A tyrosine lies among the strands of a bacterial glyoxalase-like domain-containing protein, sharing its surface with aliphatic side chains, acidic groups and neighbouring loops. This protein is the target, and its partner is an 88-residue helical minibinder.

Target sequence: MASAIHSSRDVIIRTDAWAEAVGFYGTVLGLPVTHRSETLVGFETGSFCLYVEKGPEHGPVFDFLVANVQAEKHRLVAAGCVVIEENAAIPHCYLRDPYGVVFNLGKVPAAC

Starting binder sequence: VDEALERYYGEHPSFSPEEFEFLKRRLRRILRRYGLESDFESFAREANGEIMEEFLENLRDNIEKLERSRDLFRRFLAYWIREARRAQ

Predicted structure:
């Protein structure tokens, strides 16, 4: 059964310049911090939560929620998306669409 | 670390006592090795029982890889922090 895709409020960036980026969003842009830890800082932007994590950059990642991640991955690859990051230890699945947008396929919580 | 895990286990005991103690001991060692105890406490503060169970299942399934790579474990923990915060 095809599931409707819905976004969460999360947008993720990853950068090797983590401390500088956190300072930029928190001080230069003045965004309120919603979470702060050694691995991750989250900022409230109004319409979405911006998370900044450490690692190689790949631009902003939107978070799309689906009922079945593997089924949706296969369907979207057939439609022209490319898997750019998957890891057996971390249950995320990042795709780049044909128009350059990067997004995660996350599992929708069991609703009703 | 231990208190958060014992709270989960006391309320939702889905692992055998032996398996739970194994995971608790390994997680404590990893967190201390990498200096990420406060990050785990942030996760545990927000995780519900279902999220904690999924976290522990994924930890169990990947424990050797996670013990061998600080960067992988850091990303693993960041992922679960985001999951705990999103699960509303």
């Amino acid at each position: 059964m095809a599931s409707a895709i819905h976004s969460s409020r999360d947008v993720i960036i990853r950068t090797d310049a983590w401390a500088e980026a956190v300072g930029f969003y928190g001080t230069v842009l003045g965004l309120p911090v919603t979470h702060r830890s050694e691995t991750l800082v989250g900022f409230e932007t109004g319409s979405f939560c911006l998370y900044v994590e450490k690692g190689p950059e790949h631009g902003p990642v939107f978070d799309f929620l689906v009922a079945n991640v593997q089924a949706e991955k296969h369907r979207l690859v057939a439609a022209g998306c490319v898997v750019i990051e998957e890891n057996a230890a971390i249950p995320h699945c990042y795709l780049r669409d044909p128009y350059g947008v990067v997004f995660n396929l996350g599992k929708v919580p069991a609703a009703c | 670390v231990d208190e958060a895990l014992e709270r989960y286990y006391g309320e939702h005991p889905s692992f055998s006592p032996e398996e739970f103690e194994f995971l608790k001991r390994r997680l404590r060692r990893i967190l201390r090795r990498y200096g990420l105890e406060s990050d785990f406490e942030s996760f545990a503060r927000e995780a519900n029982g279902e999220i904690m169970e999924e976290f522990l299942e994924n930890l169990r399934d990947n424990i050797e890889k996670l013990e061998r790579s600080r960067d992988l474990f850091r990303r693993f923990l960041a992922y679960w922090i985001r999951e705990a915060r999103r699960a509303q």

All structures and binding outcomes here are computed, and none has been tested by experiment. Each variant is compared with the parent sequence, the best design up to that point.

## S38M and R86P

Binder S38 has no stable contact, while R86, in helix 5, forms a salt bridge with target D63. Predicted binding after these swaps is greatly reduced, and no reliable complex emerges. Proline removes the charge and a backbone hydrogen-bond donor, so it may disturb the helix, although S38M could contribute.

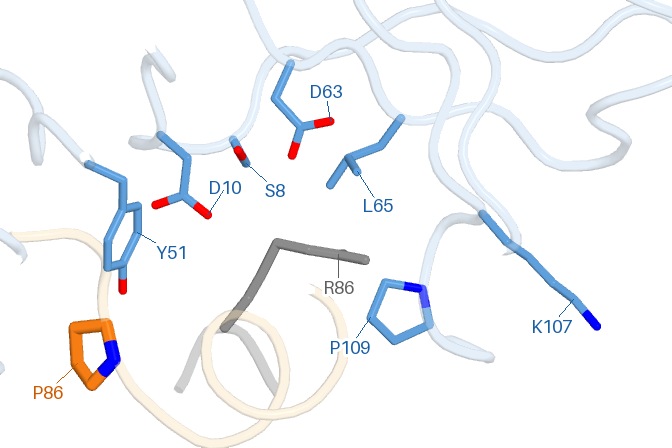
R86P is overlaid on the parent's pose near target D10, D63 and K107, with the old side chain gray, the new one orange and target residues blue. In every panel, a dashed line is a polar contact in that particular model; the text counts only contacts that most of the models share.

## E46Y and F76M

Binder E46, in helix 3, has no steady partner, and F76, in helix 5, only grazes target A89 and I90. Introducing both swaps is predicted to raise binding, and this variant becomes the parent sequence.

Y46 packs against target H35 and hydrogen-bonds to it, while M76 remains peripheral. Binder N58 and L66 also engage target A89, though the R86 salt bridge lapses. The tyrosine's ring and hydroxyl plausibly explain the gain, but neither swap is tested alone.

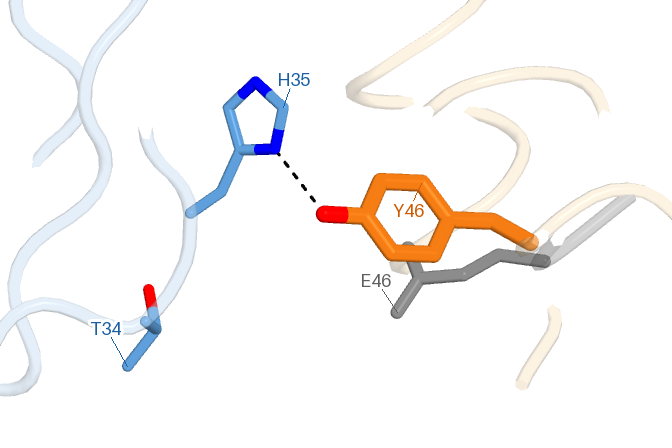
E46Y is shown beside target T34 and H35.

## L72F and R85W

In helix 5, binder L72 rests on target A89 and I90, and R85 packs against and hydrogen-bonds to target T34 and Y51, also touching H35. With both swaps applied, binding is expected to fall sharply.

F72 shifts to target N87 and I90, and W85 keeps only packing on T34. A rigid indole probably cannot reproduce arginine's reach and hydrogen bonds, though the swaps may share the cost.

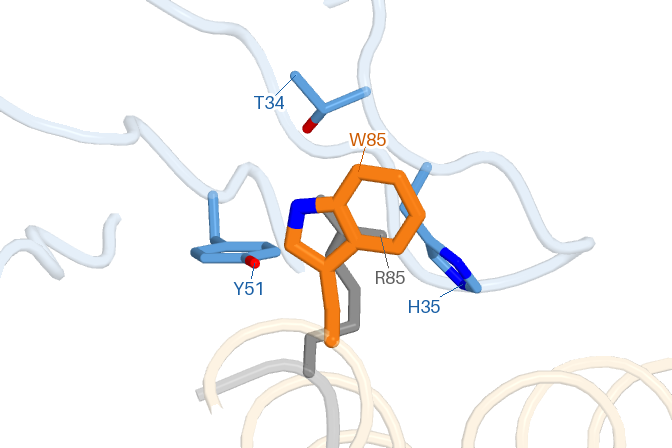
R85W is shown with target T34, H35 and Y51.

## R74E and R86H

Binder R74, in helix 5, lies against target T39 and K54 and hydrogen-bonds to the K54 backbone. R86 now only skims its surroundings, including target D10 and D63. If the binder takes on both swaps, its predicted engagement is severely impaired.

No dependable pose remains to inspect. Trading two positive charges for an acid and a mostly neutral ring may suit this partly acidic surface poorly.

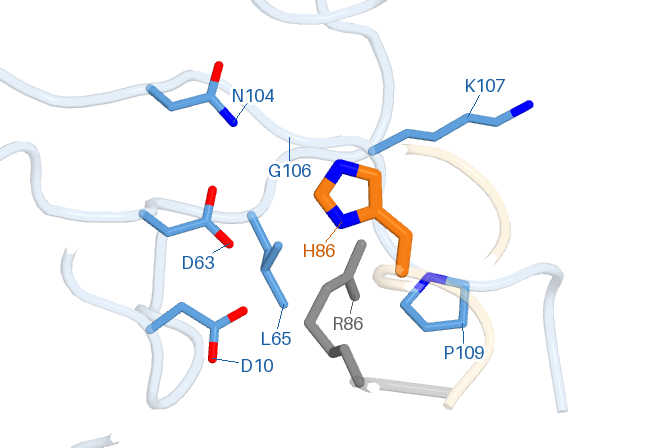
R86H is overlaid on the parent's pose near target D10, D63 and L65.

## L72F and A78V

Binder L72 packs on target A89 and I90, while A78, in helix 5, lightly touches target T39, L40 and E53. In a word, the prediction is worse.

F72 makes only glancing contact, and V78 presses on target L40 and E53. Binder R82 exchanges its salt bridge to E53 for bridges to target D10 and D63. The added bulk may shift the helix.

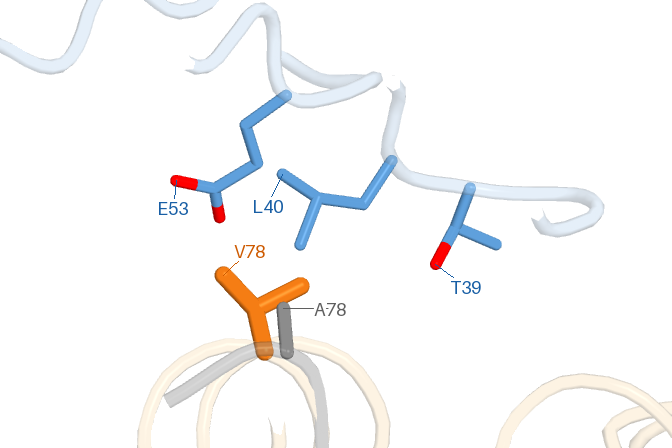
A78V is shown with target T39, L40 and E53.

## R82N

Binder R82, in helix 5, lies across target I12, L40 and Y51 and pairs with E53. Checked in silico, R82N looks like a major downgrade, with no credible bound pose.

This lone swap isolates the arginine's importance. Asparagine is short and neutral, so it presumably supplies neither the hydrophobic packing nor the salt bridge.

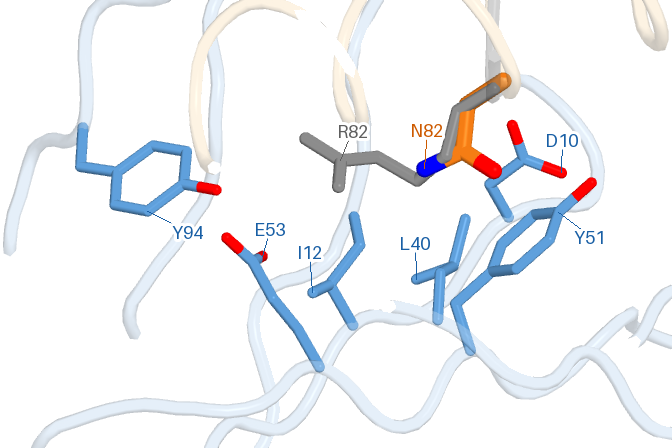
R82N is overlaid on the parent's pose near target I12, L40, Y51 and E53.

## R82Q and R85P

Both binder arginines contact target Y51, with R82 also reaching E53 and R85 reaching T34. Modelled binding after these swaps is much reduced, and the complex cannot be placed with confidence.

Glutamine, like asparagine, lacks the charge to pair with E53, and proline may additionally distort helix 5.

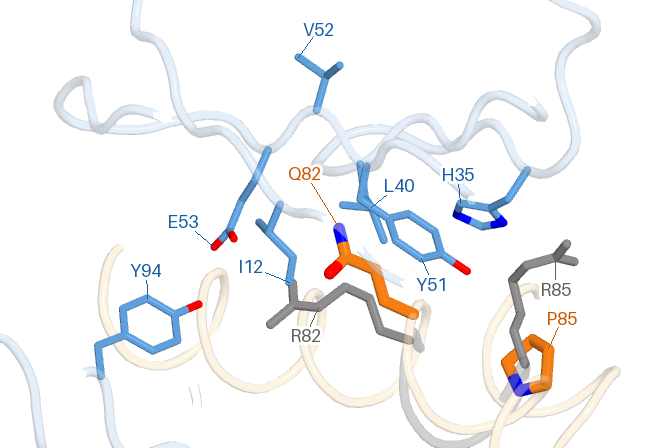
R82Q and R85P are overlaid on the parent's pose near target H35, L40, Y51 and E53.

## L72E and A87N

Binder L72 sits on target A89 and I90, and binder A87, near the C-terminus, has no lasting contact. Introducing these swaps is predicted to leave binding about the same, so the parent is retained.

E72 hydrogen-bonds to target N87, and the binder's new asparagine packs on target P109. These contacts may offset the lost hydrophobic packing at the loop.

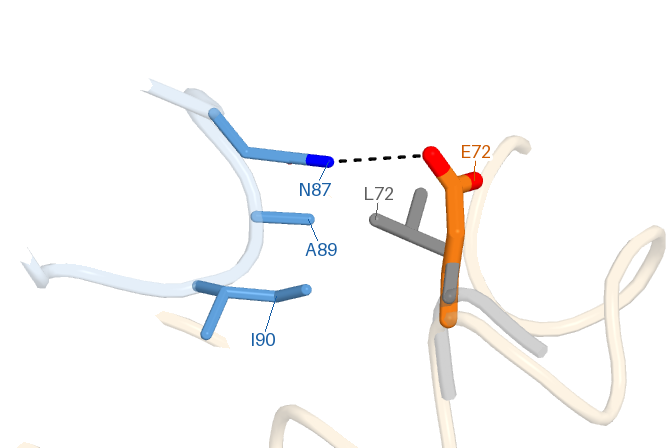
L72E is shown with target N87, A89 and I90.

## K24R and R74S

Binder K24, in helix 2, makes no steady contact, while R74 touches target T39 and K54. With these swaps applied, predicted binding is enhanced, and both are carried forward.

R24 stays off the interface, S74 just brushes target T39, and binder R86 regains its salt bridge to target D63. Removing a positive charge beside target K54 may help, although the lost backbone hydrogen bond makes the balance uncertain.

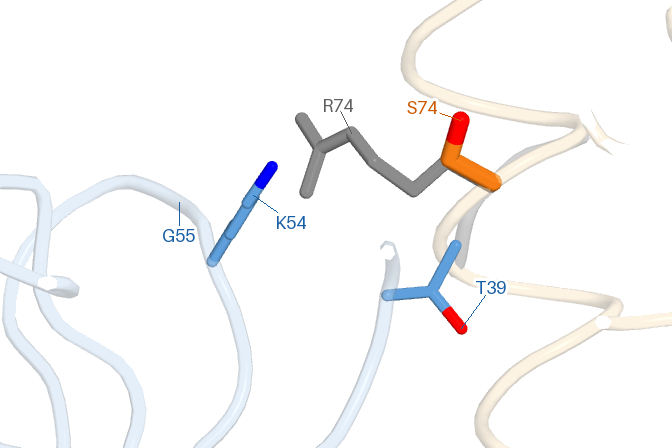
R74S is shown with target T39, K54 and G55.

## S69N

Binder S69 occupies the loop before helix 5 and has no stable target contact. If the binder takes on S69N, its computed engagement improves, making this the new parent sequence.

N69 has no stable partner either, so contacts do not explain the gain. Asparagine may favor the loop's turn.

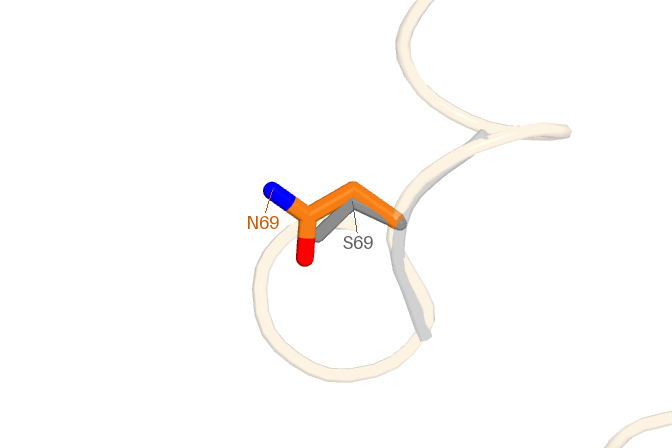
S69N is shown with no target residue near enough to draw.

## R68N and S74R

Binder R68, in helix 4, has no regular partner, and S74 grazes target T39. The predicted verdict on this pair is worse.

N68 stays uninvolved, while the restored R74 packs on target T39 and the bridge from binder R86 to target D63 disappears. This mirrors the R74S result and suggests that serine fits better, though R68N confounds the comparison.

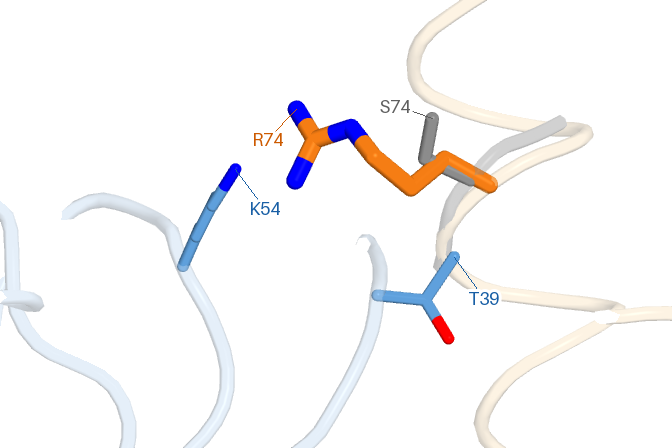
S74R is shown with target T39 and K54.

## Y46W and A78F

Binder Y46 packs on and hydrogen-bonds to target H35, and A78 now nestles against target T39, L40 and E53. In silico, these swaps look like a steep downgrade.

W46 loses H35. F78 reaches target I12 and Y51, where binder R82 packs in the parent, and R82 gains contacts with target D10 and D63. The phenyl ring may crowd the arginine, so its additional contacts need not mean a better fit.

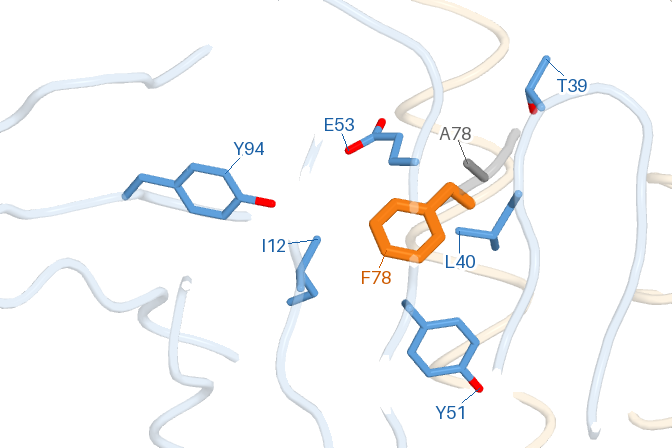
A78F is shown with target I12, L40, Y51 and E53.

## I81S and R86K

In helix 5, binder I81 covers target H35 and L40, and R86 pairs with target D63. Predicted binding after these swaps is markedly reduced.

K86 bridges to both target D10 and D63, but S81 scarcely reaches its partners, and binder Y46 loses its hydrogen bond to H35. Since the charge survives, lost hydrophobic packing is the likelier cause.

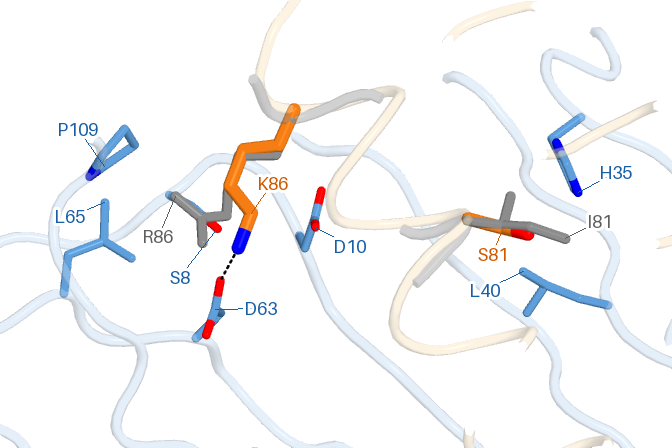
R86K and I81S are shown with target D10, H35, L40 and D63.

## D39N and Y46F

Binder D39, in helix 3, hydrogen-bonds to target S37, T39 and the backbone of E38 and T39, while Y46 holds target H35. Introducing these swaps is expected to lower binding substantially.

N39 retains only the bond to S37, and F46 loses H35. Although conservative in shape, both swaps alter hydrogen-bonding groups that the site appears to use.

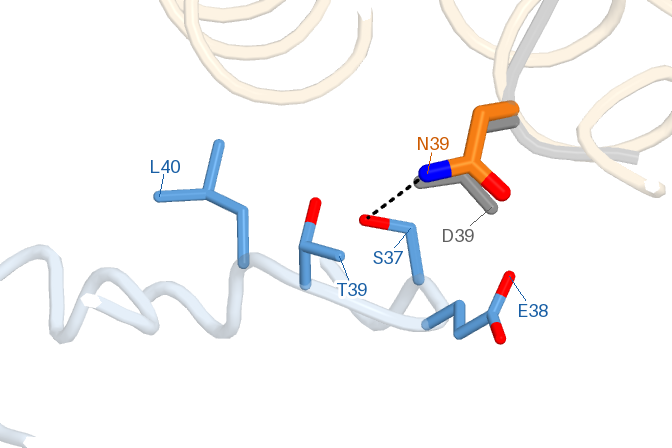
D39N is shown with target S37, E38 and T39.

## D39E and N58Q

Binder D39 grips target S37 through T39, and N58, in helix 4, bonds to the backbone of target A89 and packs on P91. With both side chains lengthened, modelled binding is strongly reduced.

E39 keeps the hydrogen bonds and Q58 adds one to the backbone of target A88. However, binder L36 and A78 lose packing on target T39, and A78 also leaves L40. The longer side chains may hold the surfaces apart.

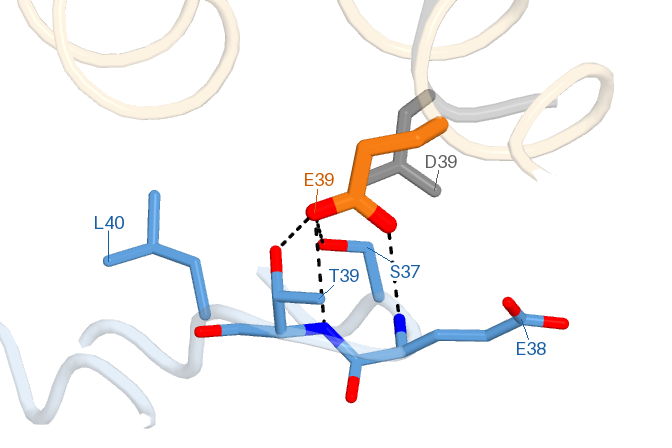
D39E is shown with target S37, E38, T39 and L40.

## E50R and A78S

Binder E50, in helix 4, brushes target A110, and A78 packs on target T39, L40 and E53. If the binder takes on these swaps, its predicted engagement is impaired.

R50 finds no steady partner. S78 hydrogen-bonds to target T39, but binder R82 loses packing on L40. As with valine and phenylalanine, replacing this alanine may disturb a close fit.

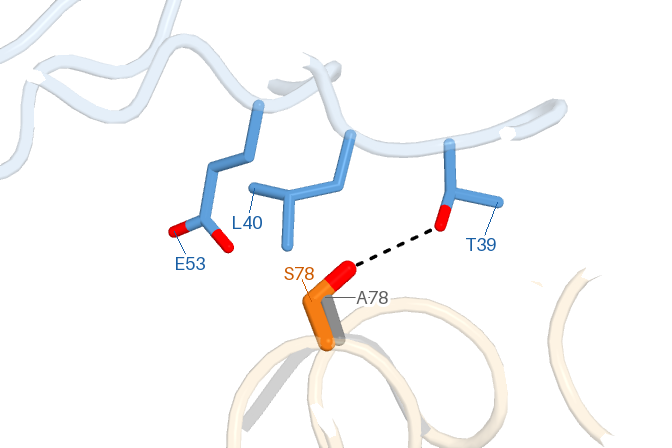
A78S is shown with target T39, L40 and E53.

## Y79L and R86L

Binder Y79, in helix 5, lies along target I90, P91 and H92 and hydrogen-bonds to the P91 backbone, while R86 pairs with target D63. Summed up, the computed outcome is worse.

L79 preserves the packing without the hydrogen bond, and L86 touches target S8 but forms no salt bridge. Either polar loss could explain the decline.

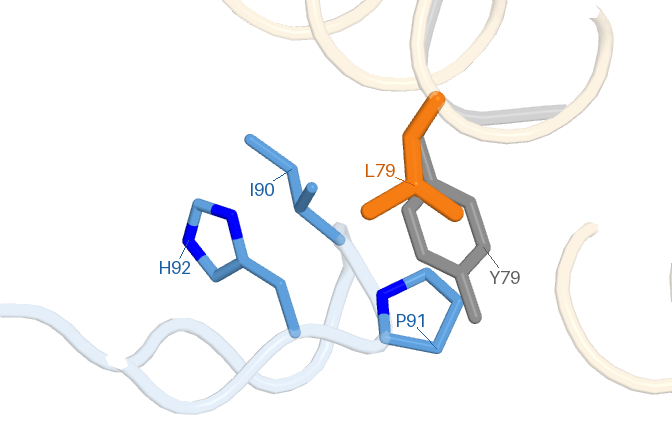
Y79L is shown with target I90, P91 and H92.

## What the target favors

The best design carries K24R, E46Y, S69N, R74S and F76M. It is predicted to bind far better than the start, with a confidently modelled interface.

Final binder sequence: VDEALERYYGEHPSFSPEEFEFLRRRLRRILRRYGLESDFESFARYANGEIMEEFLENLRDNIEKLERNRDLFSRMLAYWIREARRAQ

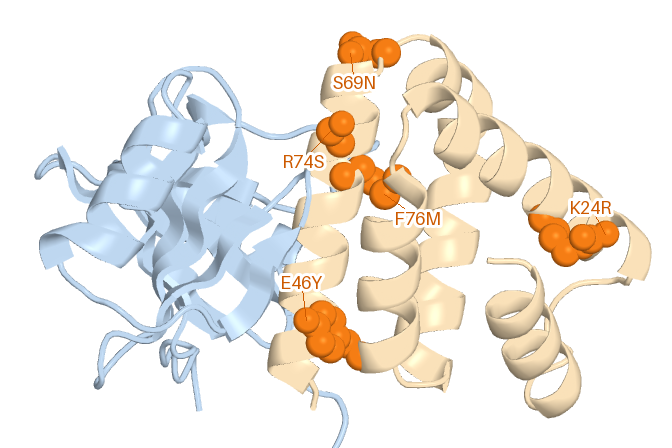
The final complex shows the target in pale blue, the binder in pale orange and the changed side chains as orange spheres.

The predictions favor a binder that lays helix 5 across the target's strands. Binder R82 has the clearest support, with its long stem on target I12, L40 and Y51 and its charge at E53. Evidence from paired swaps also favors arginine at binder position 85 for target T34 and Y51, hydrophobic isoleucine at 81 for H35 and L40, and a small nonpolar alanine at 78. Arginine at 86 can pair with target D63, although that bridge comes and goes.

Around this core, the predictions favor precisely sized hydrogen-bonding side chains on the binder: aspartate at 39 for the target's S37 to T39 turn, tyrosine at 46 for H35, and asparagine at 58 and tyrosine at 79 for the loop around P91. Serine appears preferable at 74, asparagine helps at 69 without steady contact, and 72 can tolerate a polar residue. They disfavor prolines in helix 5, loss of the arginines at 82 and 85, and extra bulk at 39, 72 or 78, even where it creates new contacts.